Client: How does a small helical binder grip a patch of beta sheet where aromatic and aliphatic side chains lie among glutamates? Covering the greasy parts risks cutting the acids off from water. The target is a bacterial DUF6504 domain-containing protein.

Target sequence: MITEIDEPIKVGAVFGADCIGGKKIKPVWFAWKGRQYRIKEVTYTWTNKEGRAVIYYFSVTDSQNLYEIAYNTETMVWRLMAVEVEG

Starting minibinder, 93 residues: MSIEDVKRLIREILELMDKPEEITEEEIERIKKIRDELMPGVRENIPYGSELFDKLMAVVRTKDVFKSRGELAKRVRKRVVIDLKEALKELEQ

Predicted starting complex, target first:
């Protein structure tokens, strides 16, 4: 079951790391509603434009759930777009 | 490996993924083998750092999304199909 969220979040990321899709930014955790989520793996990435802003999207997992997070390269704001709890 | 081989491999993946039916376990194994062959073709033929390179490398490295039956994983697989169609169109220019 997908939950659409679209809320700003805090993300810990490593810069200069090789991530799939050639991005130089690898998210390694995010914080949402007082909880910290460790990202075990980035499973897919893609890029879209919204107006002039380039948005990096990451499909990530913590081994229990799949999350979609987005990074706006213009504003430097990360957003949690969606969550799906397995089961 | 040539650009034509890269195009052929992309088309093979699309034949297995771009359909209304769910991807079978046998088809997942076929996709994995095709991606293993595609990776060196992308490295040899597509300019490093280009949008096309990044798009194709994301596809060849995404492995676990095919096994999940959840709706978010299905959304990611649909995105993969879109990305492959765009890559193929660009390669045919």
């Amino acid at each position: 079951m997908i939950t659409e969220i679209d809320e700003p979040i805090k993300v810990g990321a490593v810069f200069g790391a090789d991530c799939i899709g050639g991005k130089k930014i690898k998210p390694v955790w995010f914080a949402w509603k007082g909880r910290q989520y460790r990202i075990k793996e980035v499973t897919y990435t893609w890029t879209n434009k919204e107006g002039r802003a380039v948005i990096y999207y990451f499909s990530v997992t913590d081994s229990q759930n799949l999350y979609e997070i987005a990074y706006n390269t213009e504003t430097m704001v990360w957003r949690l777009m969606a969550v799906e709890v397995e089961g | 490996m040539s650009i034509e081989d890269v195009k052929r491999l992309i088309r093979e993946i699309l034949e297995l993924m771009d359909k209304p039916e769910e991807i079978t376990e046998e088809e997942i194994e076929r996709i994995k083998k095709i991606r293993d062959e595609l990776m060196p073709g992308v490295r040899e033929n597509i300019p490093y750092g280009s949008e096309l390179f990044d798009k194709l490398m994301a596809v060849v490295r995404t492995k676990d999304v095919f096994k999940s039956r959840g709706e978010l994983a299905k959304r990611v697989r649909k995105r993969v199909v879109i990305d492959l169609k765009e890559a193929l169109k660009e390669l045919e220019q």

Consultant: It has to balance burial against charge, position by position. The structures here are computed, and every effect on binding is a prediction drawn from them, with nothing measured.

Client: The first trial pairs D54T in helix 3 with D64K in the following loop. What happens?

Consultant: The pair is predicted to be neutral, so the starting design stays. Binder Asp64 lies near a like charge, target Glu41, whereas Lys64 hydrogen-bonds to the backbone of target Gln64 and meets Asn65. Thr54 trades target Gly21 and Gly22 for Ile20. Binder Val65 and Ser68 also gain contacts, yet the rearrangement brings no clear benefit.

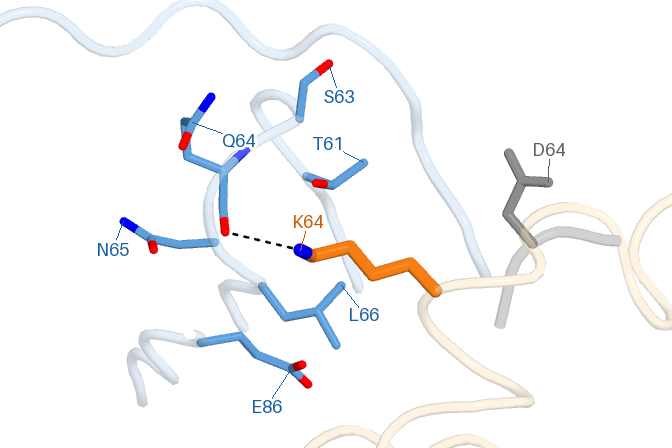
D64K, with the old binder laid onto the new pose, shows the old side chain in gray, the new in orange and target residues including Gln64 and Asn65 in blue. Throughout, dashed lines are the polar contacts of just the one model drawn; the text goes by what most predictions agree on, which may be fewer bonds.

Client: What about E71K and R75Y, both in helix 4?

Consultant: That design is predicted to bind far worse. Binder Arg75 forms salt bridges with target Glu4 and Glu68, which an uncharged tyrosine cannot replace; it rests against target Trp46 instead. Lys71 only grazes target Glu84, losing Glu71's backbone hydrogen bond to it and the contact with target Ile2. Either edit could be costly.

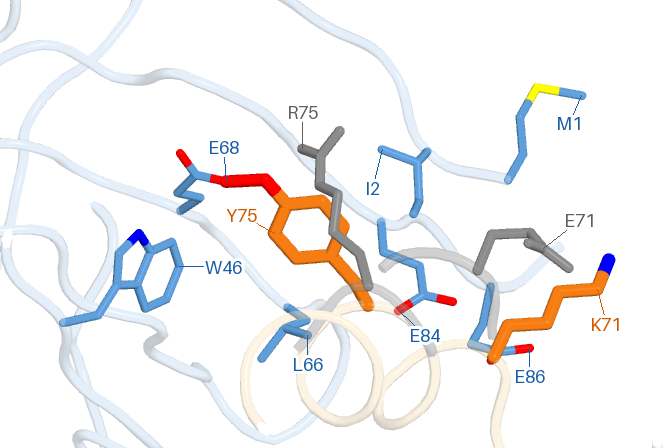
R75Y and E71K are shown with target Ile2, Trp46, Glu68 and Glu84.

Client: And R75Y alone?

Consultant: It comes out far behind in the prediction. The variant cannot be placed reliably on the target, so the tyrosine's contacts are unknown. This edit is enough for a large loss, probably because it takes away the positive partner of target Glu4 and Glu68.

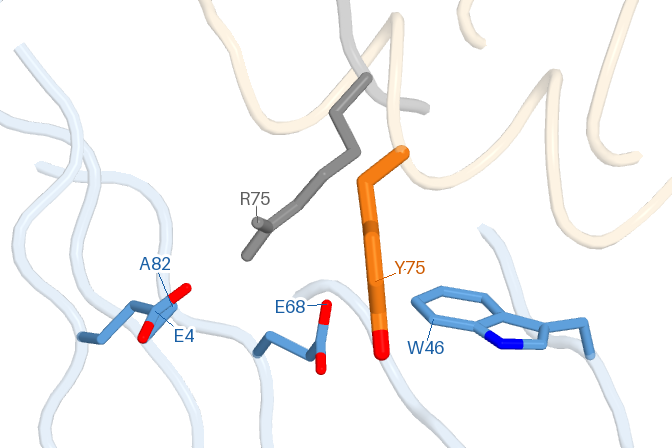
R75Y is shown with target Glu4, Trp46, Glu68 and Ala82.

Client: How does D54N fare with V80M in helix 4?

Consultant: Predicted binding is about unchanged. Asn54 lies against target Gly21 and Gly22 as the aspartate does, and Met80 takes over valine's contact with target Tyr44. The charge at 54 seems dispensable, and extra length at 80 finds no new partner. Neither edit is kept.

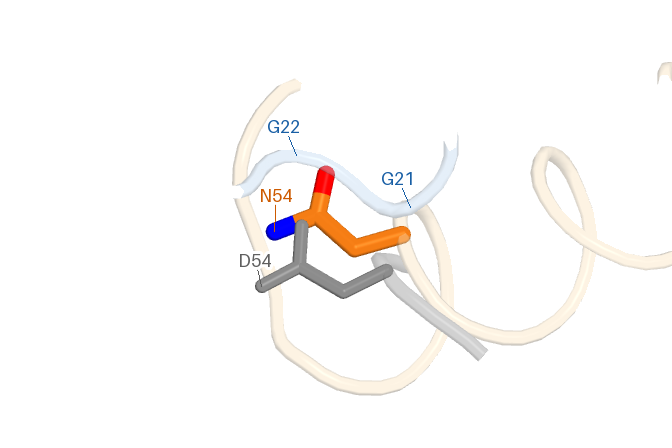
D54N is shown with target Gly21 and Gly22.

Client: What if D54T comes with D83W in helix 4?

Consultant: Together they are predicted to be strongly deleterious, and no dependable bound arrangement emerges. Binder Asp83 hydrogen-bonds to target Tyr44, and a bulky indole cannot accept that bond as a carboxylate can. D54T has already appeared in a neutral pair, so suspicion falls on D83W, though this trial does not isolate it.

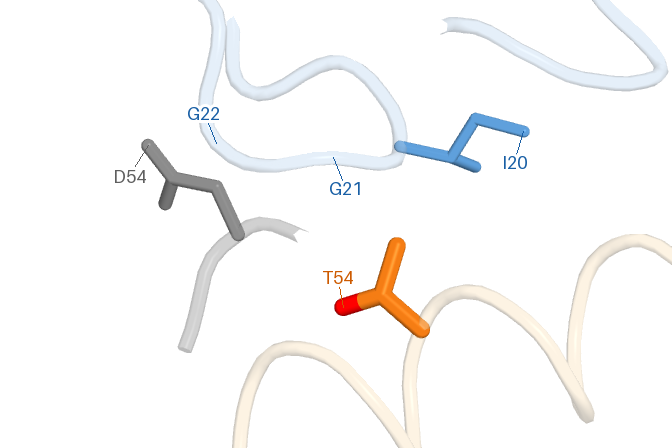
D54T, with the variant laid onto the earlier design's pose, appears beside target Ile20, Gly21 and Gly22.

Client: Take D54N with three edits in helix 4: E71D, L72F and V80K.

Consultant: The set is predicted to bind worse. The shorter Asp71 keeps target Ile2 but loses the backbone hydrogen bond to target Glu84 and puts its charge near that acid. Phe72 holds most of leucine's contacts, exchanging target Ala82 for Glu68. Asn54 and Lys80 retain the old partners. Repulsion at 71 is a plausible cause, but the edits cannot be separated.

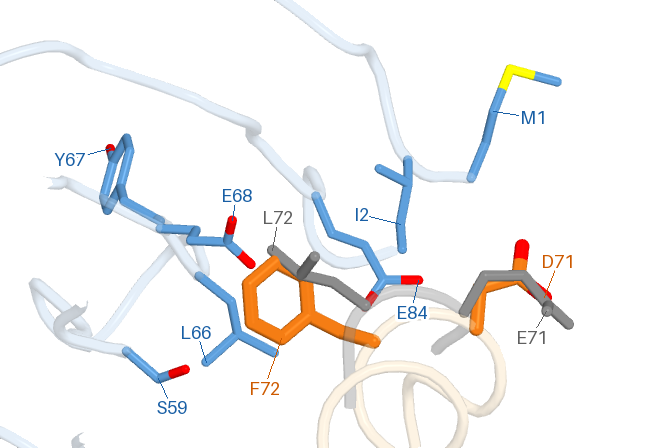
L72F and E71D are shown with target Ile2, Leu66, Tyr67, Glu68 and Glu84.

Client: What do R61H in helix 3 and I for V at loop position 65, V65I, do?

Consultant: They come out ahead in the prediction, and both are carried forward. His61 rests on target Ile20, as arginine does. Ile65 brushes target Thr43, where valine has no lasting contact, and binder Leu72 adds target Val83. A snugger fit may explain the gain, but neither edit can claim it alone.

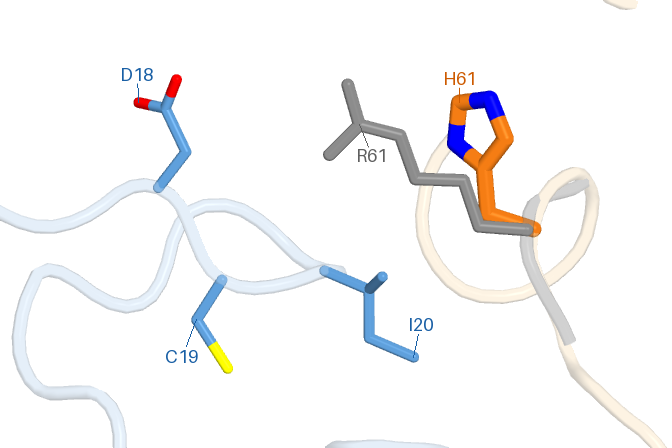
R61H is shown with target Asp18, Cys19 and Ile20.

Client: On that background, what about R79Q in helix 4?

Consultant: This edit is predicted to be beneficial and joins the best design so far. Both side chains lie against target Tyr44 and Trp46, so the contacts do not explain the difference. Perhaps a shorter, neutral amide is cheaper to shield from water than an arginine with no salt bridge.

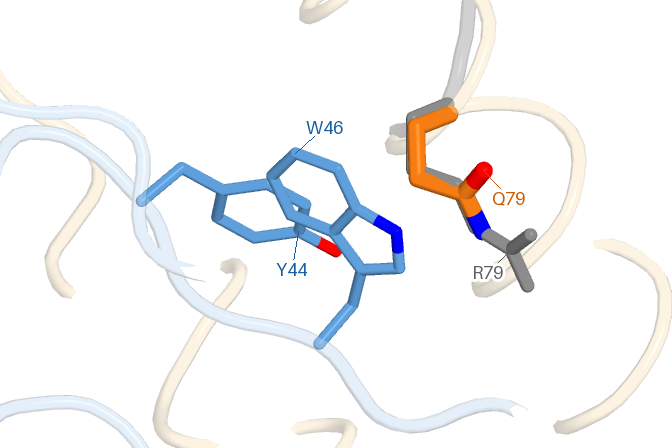
R79Q is shown with target Tyr44 and Trp46.

Client: Next come I34L in helix 2 and the loop edits Y48E, T62M and F66L.

Consultant: The result is predicted to bind better, and all four stay. Only position 62 has a steady target contact, with methionine replacing threonine against target Tyr44. A flexible, nonpolar side chain suits an aromatic face, but the other edits might act through the binder's own shape, so the cause is unresolved.

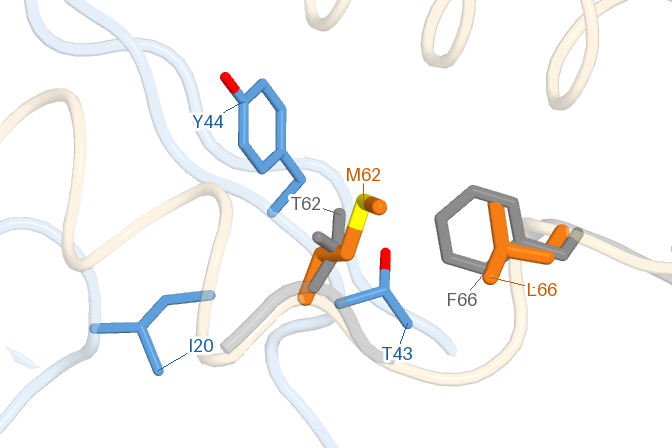
T62M and F66L are shown with target Ile20, Thr43 and Tyr44.

Client: How does D83F do by itself?

Consultant: In the prediction it falls far behind, with no trustworthy placement on the target. Phenylalanine's side chain cannot reproduce Asp83's hydrogen bond to target Tyr44. Taken with the tryptophan variant, this suggests that the position needs a small polar partner for the tyrosine, or has no room for a ring.

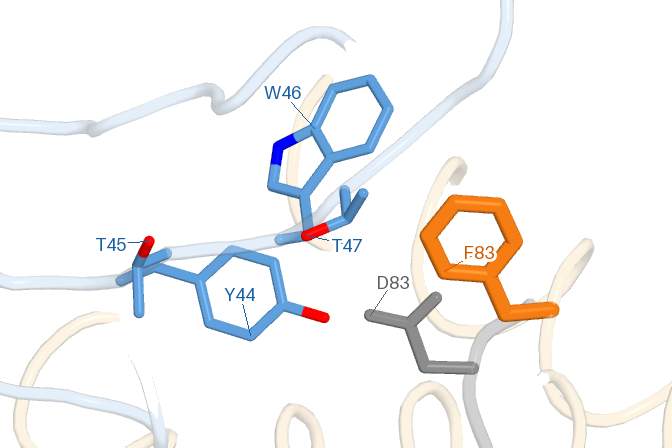
D83F is shown with target Tyr44, Thr45, Trp46 and Thr47.

Client: And H61W together with I65F?

Consultant: That pair is predicted to be deleterious. Trp61 stays on target Ile20, while Phe65 presses on target Thr43 and Tyr44, which isoleucine only skims. Binder Lys63 gains target Thr43, and binder Asp64 is no longer close to target Glu41. These contacts look helpful and leave the loss unexplained.

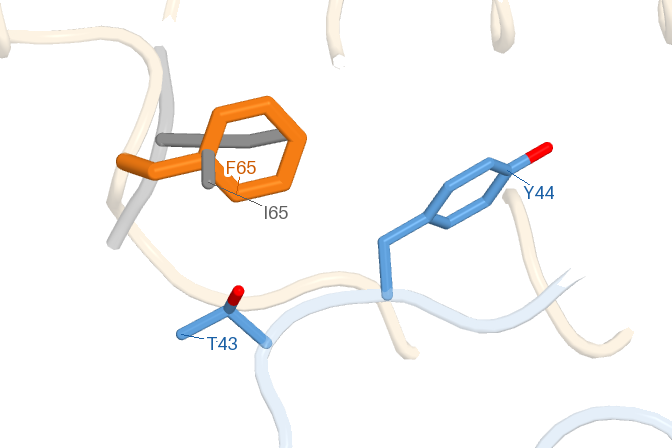
I65F is shown with target Thr43 and Tyr44.

Client: What does L72R do in helix 4?

Consultant: It is predicted to bind far worse. Binder Leu72 nestles among target Ile2, Leu66, Tyr67, Ala82, Val83 and Glu84. Arginine keeps only Glu84, including the backbone hydrogen bond, and binder Val76 loses target Ser59. Despite the nearby acids, this largely nonpolar patch apparently makes a poor home for a charged group.

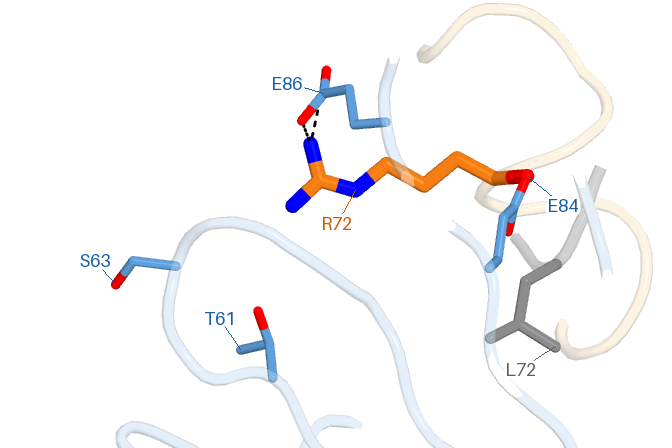
L72R, with the old binder laid onto the new pose, appears with target Thr61, Ser63, Glu84 and Glu86.

Client: Consider E29K in helix 2 and K67Y in the loop before helix 4.

Consultant: These come out ahead in the prediction, giving a new best design so far. Neither position has a steady target contact before or after, so the effect seems indirect. Binder Lys63, Ile65 and Leu66 settle against target Thr43, and binder Asp64 no longer sits near target Glu41. In exchange, Lys63 loses its salt bridge to that glutamate and binder Met62 eases off target Tyr44. The loop may be seated better overall.

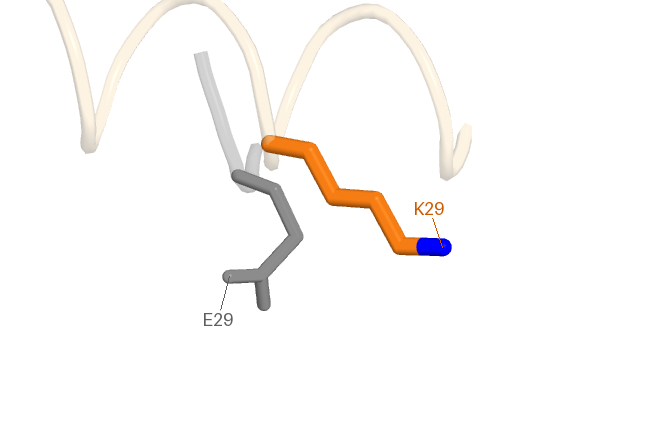
E29K is shown, with no target residue near enough to draw.

Client: What about M62H in the loop with R75K in helix 4?

Consultant: The variant is predicted to bind worse. Lys75 keeps the salt bridge to target Glu68 but loses target Glu4 and Ile2. His62 lies more fully on target Tyr44, while binder His61 leaves target Ile20. Arginine's broad guanidinium probably spans the two acids better than lysine's amine, although M62H may share the blame.

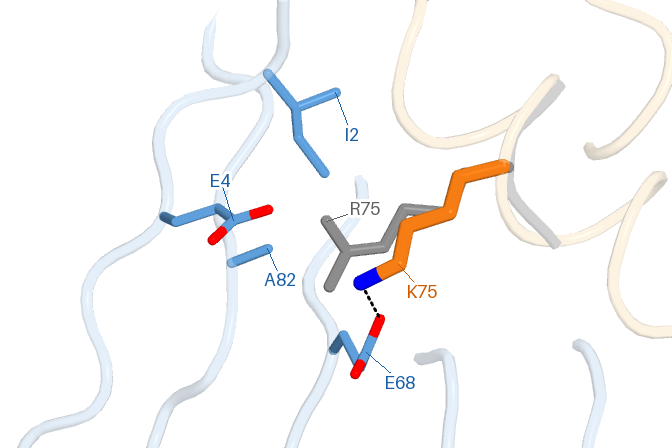
R75K is shown with target Ile2, Glu4, Glu68 and Ala82.

Client: How do L72I and V76M, a helical turn apart, compare?

Consultant: They come out behind in the prediction. Ile72 preserves leucine's contacts except target Tyr67. Met76 keeps target Ser59 but leaves Tyr44 for Trp46 and Glu68. Both edits remain hydrophobic, which suggests that branching or length matters at one or both positions.

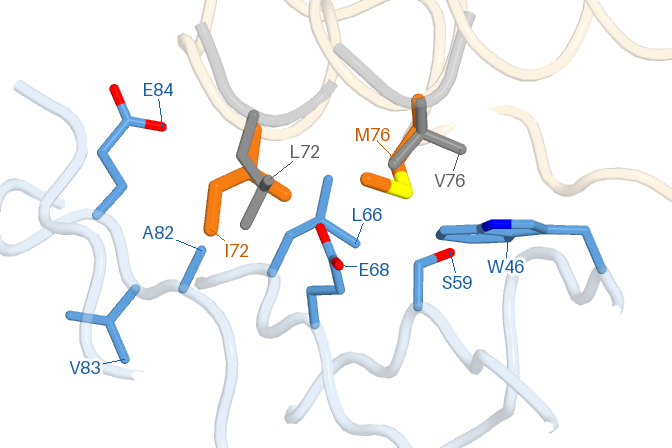
L72I and V76M are shown with target Trp46, Ser59, Leu66, Glu68 and Ala82.

Client: And K63R with L66F, both in the binder's loop?

Consultant: This combination is predicted to be strongly deleterious. Arg63 keeps the backbone-to-backbone hydrogen bond with target Thr43 and adds a salt bridge to target Glu41, but no longer packs against the threonine. Binder Leu66 touches target Thr43 and target Leu66, whereas Phe66 finds no stable partner. The new ion pair apparently cannot make up for the lost packing.

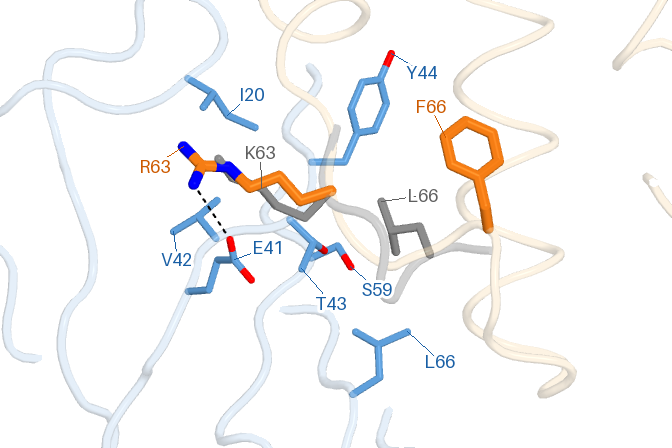
K63R and L66F are shown with target Glu41, Thr43, Tyr44 and Leu66.

Client: What if K63R comes with V59F in helix 3, plus A73Q and V76S in helix 4?

Consultant: That design is predicted to bind far worse. Both binder valines sit against target Tyr44, and their replacements hardly reach it; Ser76 also loosens from target Ser59. Arg63 again pairs with target Glu41 and Gln73 meets target Leu66, but binder Leu66 loses its contacts. Poorer cover of the tyrosine and a shifted loop are both plausible causes.

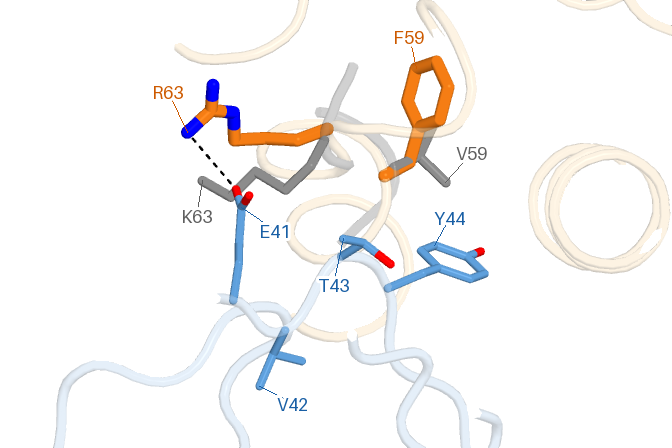
K63R and V59F are shown with target Glu41, Val42, Thr43 and Tyr44.

Client: How does L66F fare alongside Q79R?

Consultant: It comes out behind in the prediction. Here Phe66 does reach the target, at Thr43, Tyr44 and Ser59, though it gives up target Leu66. Arg79 touches target Trp46 just as glutamine does. Undoing the earlier favorable R79Q could account for the loss, so phenylalanine's share is uncertain.

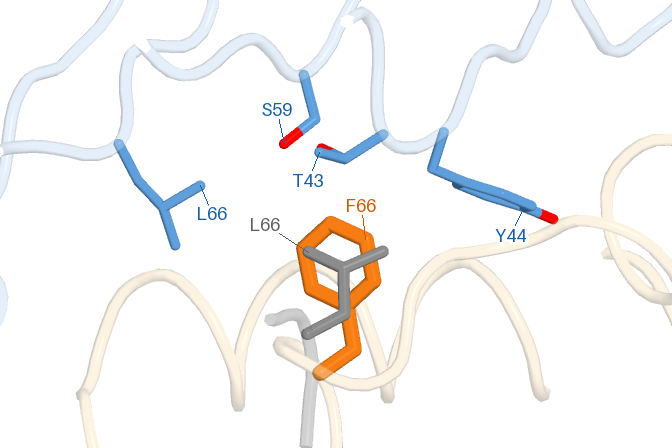
L66F is shown with target Thr43, Tyr44, Ser59 and Leu66.

Client: And G70Y, just before helix 4, with Q79R?

Consultant: The pair is predicted to bind worse. Binder Gly70 only grazes target Glu84, while Tyr70 hydrogen-bonds to the backbone of target Gln64 and lies against target Leu66, Glu84 and Glu86. Meanwhile binder Ile65 and Leu66 lose target Thr43, which binder Asp64 now engages. The tyrosine may displace the loop, but the return of Arg79 clouds that reading.

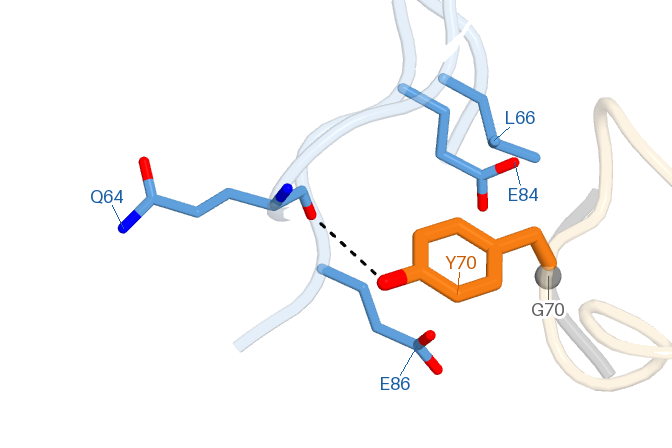
G70Y is shown with target Gln64, Leu66, Glu84 and Glu86.

Client: Which design is best overall?

Consultant: It is the one carrying E29K, I34L, Y48E, R61H, T62M, V65I, F66L, K67Y and R79Q. It is predicted to bind far better than the start, and its interface is modelled with confidence.

Final sequence: MSIEDVKRLIREILELMDKPEEITEEEIKRIKKLRDELMPGVRENIPEGSELFDKLMAVVHMKDILYSRGELAKRVRKQVVIDLKEALKELEQ

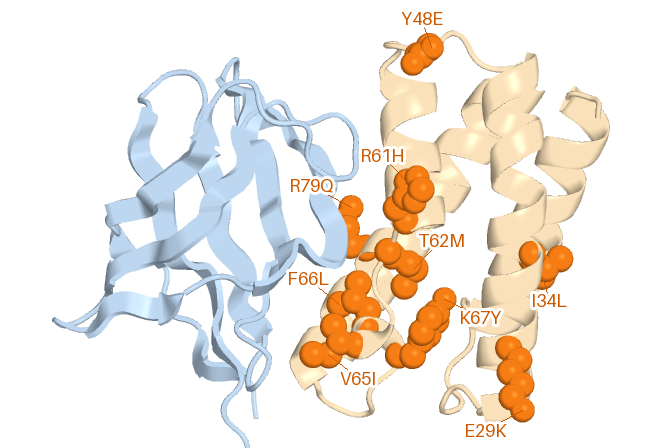
The whole final complex shows the target in pale blue, the binder in pale orange and the side chains that differ from the start as orange spheres.

Client: So what does this target want from a binder?

Consultant: The predictions favor three anchors on binder helix 4. Leu72 fits the nonpolar patch around target Ile2, Leu66 and Tyr67, Arg75 bridges target Glu4 and Glu68, and Asp83 hydrogen-bonds to target Tyr44. A single edit at any of them brings a large predicted loss. The backbone at binder 71 and 72 also bonds to target Glu84, and glutamine is preferred to arginine at 79, beside target Trp46.

With less certainty, because those edits come in groups, the predictions favor valines at binder 59 and 76 against target Tyr44, histidine at 61 by target Ile20, and a loop that lays binder Lys63, Ile65 and Leu66 on target Thr43. They argue against aromatic rings at 75 or 83, arginine at 72, and bulkier replacements for those three loop residues, even when the larger side chain offers a new contact or salt bridge.